# Side-chain changes in a nanobody against 8-oxo-dGTP diphosphatase

The target is a bacterial 8-oxo-dGTP diphosphatase: MSPKQTTNAIEVVAALIRRGDDFLICQRPAHKARGLLWEFAGGKVEAGENPTQALIRECREELAVTLQVGEAFMETTHAYPDITVHLTLFQAVIAQGDPQQLEHADLRWVRAEELPNYAFCPADAAIIRAIVARFSQS

The starting nanobody, numbered sequentially rather than by an antibody scheme, is: QVQLVESGGGLVQAGGSLRLSCAASGFTSSIFYMAWFRRAPGKEREFVAAIILSRGRTFYTDSVKGRFTISRDHAKNTVSLQMNSLRPEDTAVYYCATLVASTGELYWGQGTRVTVSA

Co-folded model of the target and the binder:
Amino acid sequence: MSPKQTTNAIEVVAALIRRGDDFLICQRPAHKARGLLWEFAGGKVEAGENPTQALIRECREELAVTLQVGEAFMETTHAYPDITVHLTLFQAVIAQGDPQQLEHADLRWVRAEELPNYAFCPADAAIIRAIVARFSQS
Amino acid sequence: QVQLVESGGGLVQAGGSLRLSCAASGFTSSIFYMAWFRRAPGKEREFVAAIILSRGRTFYTDSVKGRFTISRDHAKNTVSLQMNSLRPEDTAVYYCATLVASTGELYWGQGTRVTVSA
């Protein structure tokens, strides 16, 4: 059975980059859609790439780091007025490099329990709750 | 009814100053930031300045740093852009924009023209 859906959905991958108990969060550039909201580093999967290849490429371009990409943490779909996004968040650590602010308006290392203090993109809302539930220290 | 109303555009000689204002009304959700973008003839719209309303943190494109200042006014959801030391390359239509964080929606005003003569 093939559902006949006419969506302009894009496949996006992002990295939950962990260093110790901290996670890297990135503020979107002001000039882009949903500018200055917070997100996890990543981007669109391009033709000929698998998700891991796309994520490694995006993080080299945006942060000057090479990731070691682990298992998927969560998938979600969010419909914005302009586009529908299929987002997969992968767990990751940095294999090489130290994050550089090459494209983002800001970068922060934060604990899971601090995440609700940041204005994230709407697509990330359920993901933030899941990260807090799984990784917060009590 | 969501509305963004810009004012303050006009004709000014190079080296002069203008103050733009933008008031946002009709929003049911909290506005996260207000911003100014500009579009010069034949060019793409570009970011100029933004202010996060709750904290007052500001952001500027490099070409306007030190010359332009975005600030919150006393009136709710109202911002101003003070533009000093204007140059002919600042000539553009200036658009006010608001971002509502809960939806990720960016709303646009109609624009106000700024012309800087040599």

All structures and changes in binding described here are computed predictions, not laboratory measurements.

Step 1. In the F59S variant, the interaction with the target is predicted to weaken. The mutation replaces a large aromatic ring in the binder's CDR2 with a small polar side chain. Neither the starting design nor the variant can be placed reliably on the target, so no particular contact can be blamed. The starting sequence remains the working design.

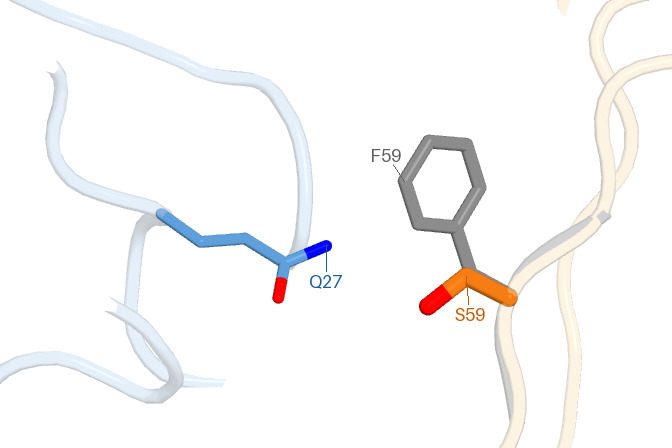
F59S is shown near target Gln27, with the old binder laid onto the new pose, the old side chain in gray, the new one in orange and the target in blue. Here and below, any dashes link polar atoms that lie close in one sampled model; the text follows the consensus of the predictions, so the two can differ.

Step 2. If the binder acquires F59N instead, the complex is expected to be less stable than with the working design. Again there is no trustworthy pose to inspect. Asparagine and serine are both smaller and more polar than phenylalanine, so the two results together suggest that this position benefits from a broad hydrophobic surface. Phe59 stays.

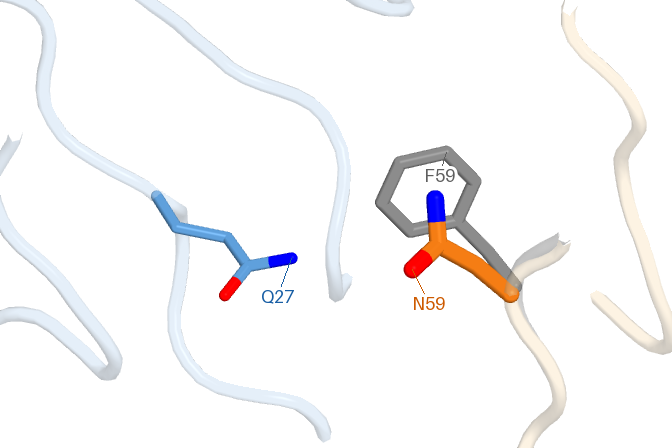
F59N is shown near target Gln27, with the old binder superimposed on the new pose.

Step 3. With Y33F, in CDR1, predicted binding goes down. The mutation keeps the aromatic ring and removes only its hydroxyl group. The binder's placement is uncertain both before and after, so the contacts cannot tell us what that hydroxyl contributes. The working design is unchanged.

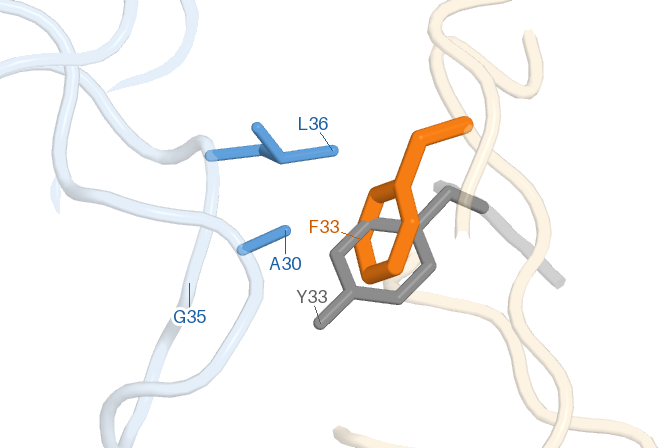
Y33F appears with target Ala30, Gly35 and Leu36.

Step 4. The predicted affinity conferred by F32Y far exceeds that of the working design. With one hydroxyl added in CDR1, the binder now adopts a well-defined pose. Its Tyr32 forms a hydrogen bond to the backbone of target Leu36 and rests against target Leu36, Leu37 and Ala119. Tyrosine probably suits this spot because the ring covers a hydrophobic patch while the hydroxyl supplies a directional bond that phenylalanine cannot. F32Y is carried forward.

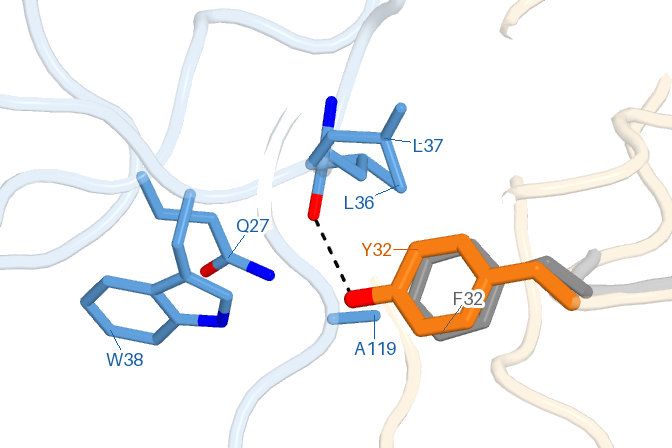
F32Y is drawn among target Gln27, Leu36, Leu37, Trp38 and Ala119.

Step 5. In the Y33L variant, the modelled interaction is greatly weakened. Tyr33 of the working design lies against target Leu36, whereas with leucine in its place the binder no longer has a reliable pose. A branched aliphatic side chain may fit here less well than a flat ring, even beside a hydrophobic neighbour. The mutation is dropped.

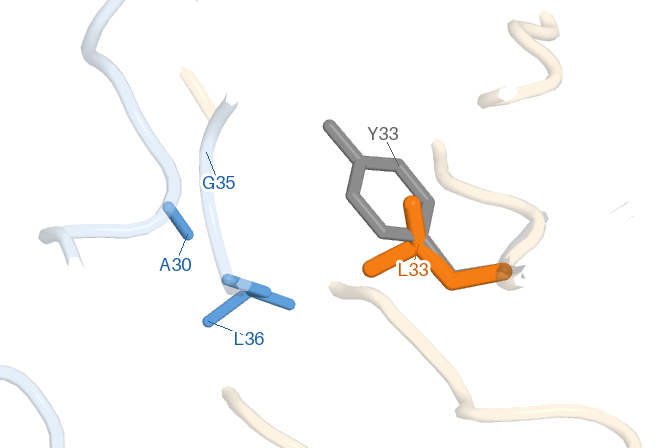
Y33L is shown by target Ala30, Gly35 and Leu36, with the variant laid onto the earlier design's pose.

Step 6. Assuming the binder acquires Y33A, the complex is predicted to be more stable. Ala33 only grazes target Leu36, where tyrosine made fuller contact, and the binder's Leu99 loses its contact with target Arg34, so the contacts do not explain the gain. Nor does size alone, since the smaller phenylalanine and leucine each fare worse than tyrosine. Perhaps a methyl group avoids constraints of shape that larger side chains must meet. Y33A joins the working design.

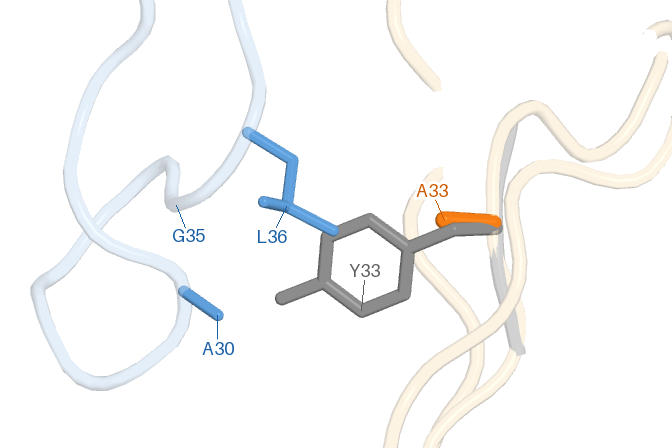
Y33A is seen beside target Ala30, Gly35 and Leu36.

Step 7. With L106R, in CDR3, computed binding goes up. Leu106 has no consistent partner on the target, but Arg106 donates a hydrogen bond to the backbone of target Ala30. Elsewhere in the binder, framework Phe37 gains contact with target His31, Leu99 regains target Arg34, and Arg55 no longer sits near the like charge of target Arg108. The benefit may come from this wider settling of the interface as much as from the new bond. L106R is kept.

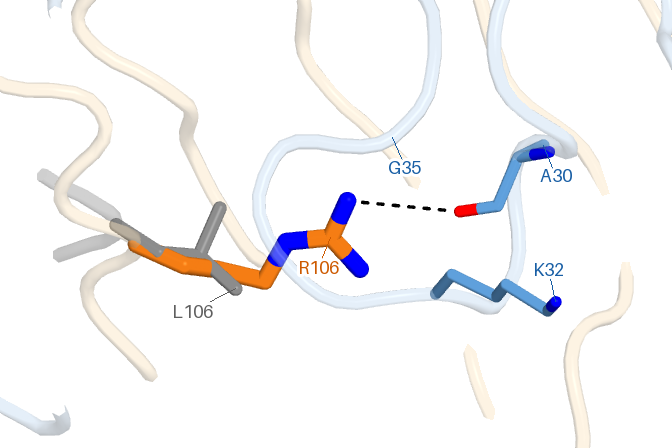
L106R is shown with target Ala30, Lys32 and Gly35.

Step 8. The expected affinity with L99Q about equals that of the working design. In CDR3, Leu99 nestles against target Arg34 and Leu37. Gln99 keeps the Arg34 contact, gives up Leu37, and hydrogen bonds to the backbone of target Arg34 and Gly35. The polar bonds appear to compensate for the lost hydrophobic contact without adding more, and the working design retains Leu99.

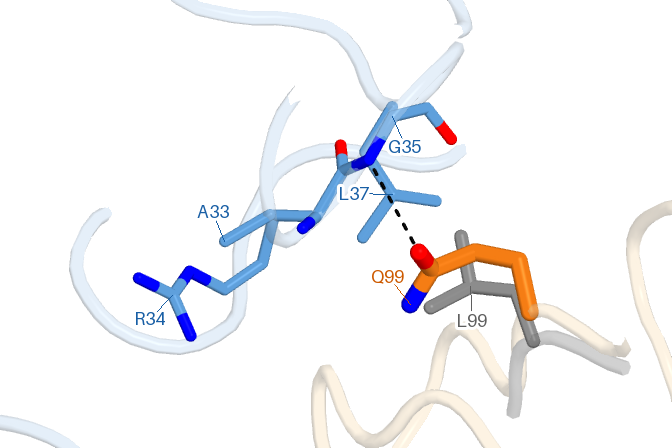
L99Q appears alongside target Ala33, Arg34, Gly35 and Leu37.

Step 9. In the S102V variant, the predicted interaction is essentially preserved. Serine and valine at this CDR3 position both merely brush target Pro122, so the added hydrophobic surface finds little to cover. The bond from binder Arg106 to target Ala30 disappears at no evident cost, a hint that it is not decisive by itself. S102V is not adopted.

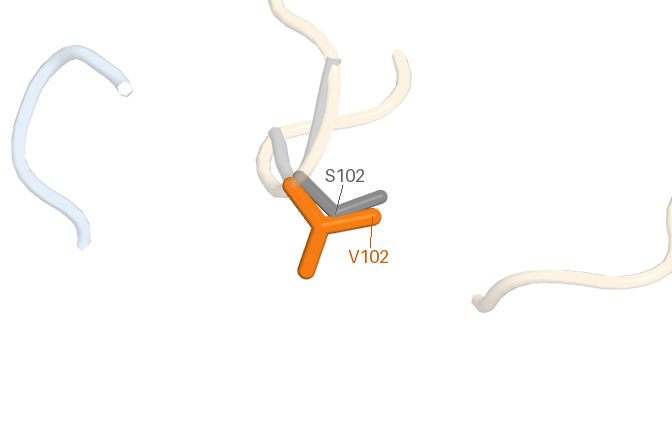
S102V is shown with no target residue near enough to be drawn.

Step 10. Should the binder acquire L99N, the complex is expected to be less stable. Asn99 hydrogen bonds to the backbone of target Gly35 but loses leucine's contacts with both Arg34 and Leu37. Asparagine carries the same amide as glutamine on a chain one carbon shorter, which suggests that reaching far enough to lie against Arg34 matters here. Leu99 stays.

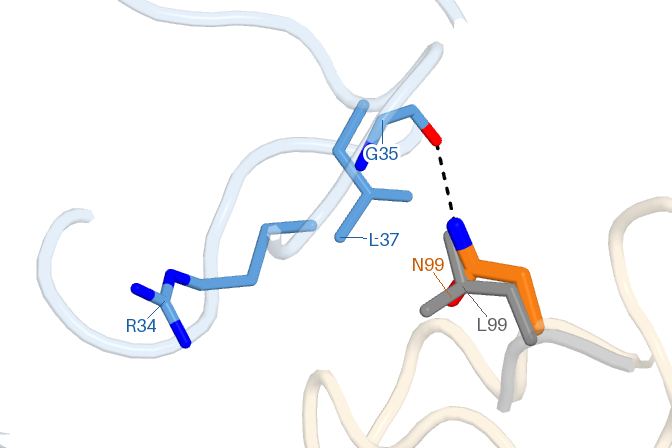
L99N is drawn with target Arg34, Gly35 and Leu37.

Step 11. With T103M, modelled binding goes down. Threonine at this CDR3 position makes only glancing contact with target Tyr80 and Pro122, and the longer methionine does no more. Binder Arg106 even gains a hydrogen bond to the backbone of target Lys32, so the contacts leave the decline unexplained. The working design keeps Thr103.

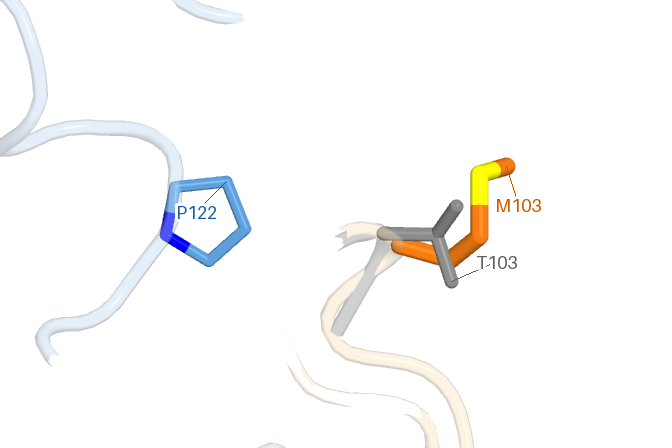
T103M is seen next to target Pro122.

Step 12. The predicted affinity conferred by A101M trails that of the working design. Ala101, also in CDR3, sits lightly against four target residues, Leu37, Ala119, Phe120 and Pro122. Met101 presses more firmly on Ala119 but loses the other three. One reading is that a methyl group fits among these hydrophobic residues while a long side chain has to turn aside. Ala101 is retained.

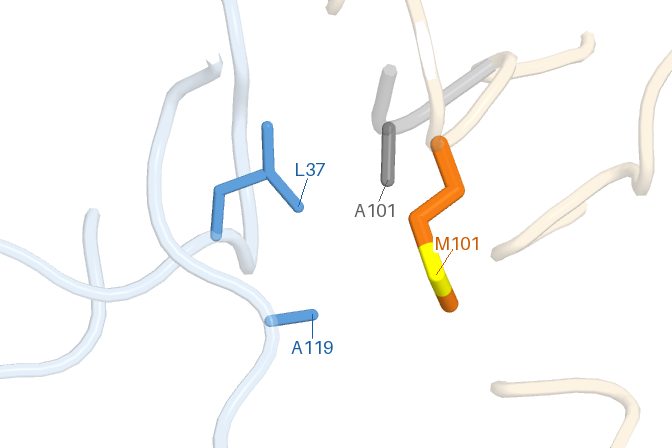
A101M is shown with target Leu37 and Ala119.

Step 13. In the R57F variant, the interaction is predicted to be weaker. Arg57, in CDR2, forms a hydrogen bond with target Gln27 and a salt bridge with target Asp106, although it also lies near the positive charge of target Arg108. Phenylalanine removes that repulsion, but it makes neither polar interaction and finds no lasting contact of its own. The attractions apparently outweigh the repulsion, and Arg57 stays.

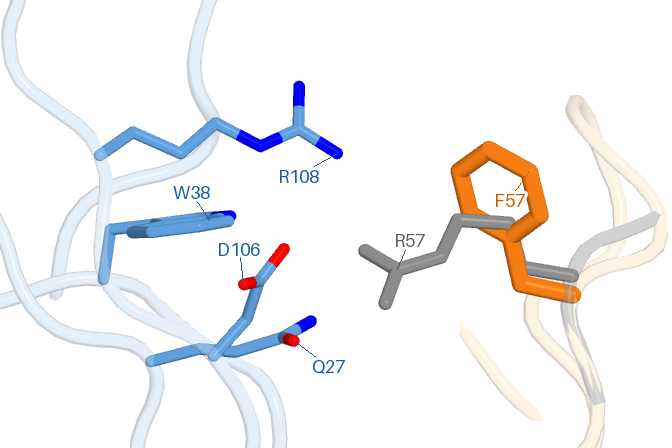
R57F appears among target Gln27, Trp38, Asp106 and Arg108.

Step 14. Assuming the binder acquires L99D, the modelled complex is far less stable. Leucine's contacts with target Arg34 and Leu37 vanish, leaving Asp99 just skimming target Gly35. Although an arginine is nearby, no salt bridge forms. Aspartate is as short as asparagine, cannot donate a hydrogen bond from its charged side chain and is costly to strip of water, which may explain why it fares worst at this position. The mutation is discarded.

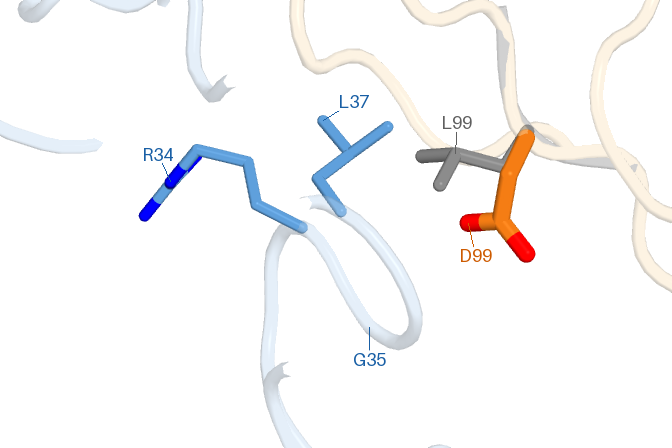
L99D is shown beside target Arg34, Gly35 and Leu37.

Step 15. With R106Y, predicted binding falls. Tyr106 still hydrogen bonds to the backbone of target Ala30, but binder Leu99 no longer rests against target Arg34. Together with step 9, this suggests that arginine's advantage lies beyond that single bond, perhaps in how its flexible, charged side chain lets CDR3 sit on the target. Arg106 is kept.

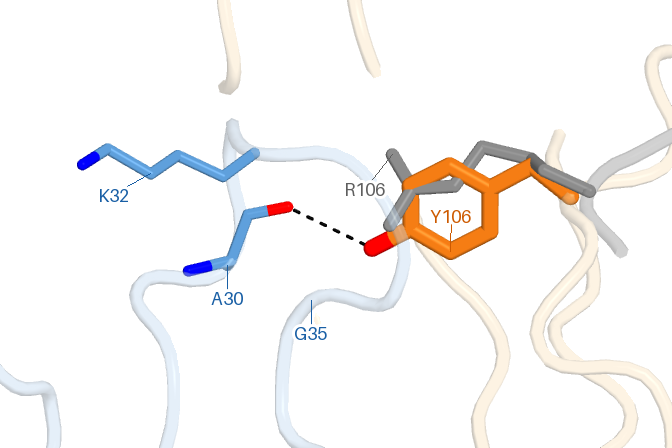
R106Y is drawn near target Ala30, Lys32 and Gly35.

Step 16. The computed affinity with Y32W falls far short of that of the working design. Trp32 still lies against target Leu37 and Ala119, but both the hydrogen bond and the hydrophobic contact with target Leu36 are gone. Since phenylalanine also does much worse than tyrosine here, an aromatic ring alone seems insufficient, and the placement of the hydroxyl is the likely key. Tyr32 stays.

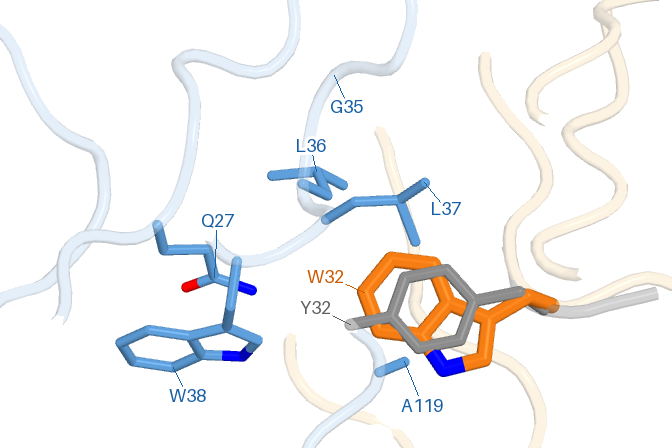
Y32W is shown among target Gln27, Gly35, Leu36, Leu37, Trp38 and Ala119.

The best design overall carries F32Y, Y33A and L106R, and is predicted to bind far better than the starting nanobody, with a confidently modelled interface: QVQLVESGGGLVQAGGSLRLSCAASGFTSSIYAMAWFRRAPGKEREFVAAIILSRGRTFYTDSVKGRFTISRDHAKNTVSLQMNSLRPEDTAVYYCATLVASTGERYWGQGTRVTVSA

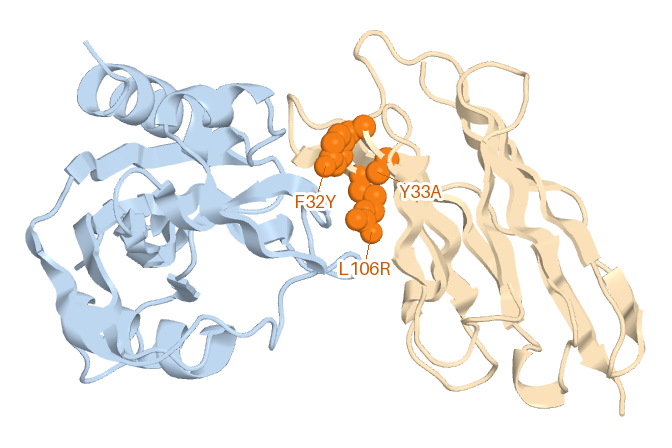
The whole final complex is shown with the target in pale blue, the binder in pale orange and the side chains that differ from the start as orange spheres.

Against this target, the predictions favor above all a tyrosine at binder position 32, where it covers target Leu36, Leu37 and Ala119 and bonds to the Leu36 backbone. Next to it, alanine is the preferred residue at 33. In CDR2 they favor arginine at 57, paired with target Gln27 and Asp106, and phenylalanine at 59, which in the final complex lies against target Gln27, Leu36 and Ala105. In CDR3 they favor an uncharged side chain at 99 long enough to rest on target Arg34, either leucine or glutamine, along with a small residue at 101 and arginine at 106. The interface also includes binder Phe37 on target His31, binder Phe47 on target Ala30 and His31, and binder Glu105 on target Pro81, though no mutation tests these three.

The predictions argue most strongly against phenylalanine or tryptophan at binder position 32, leucine at 33 and aspartate at 99. They also disfavor small polar residues at 59 and trading either Arg57 or Arg106 for the aromatic residues tried there. Extra hydrophobic bulk at positions 101 to 103 brings no predicted benefit: valine is neutral at 102, and methionine is unfavorable on either side of it.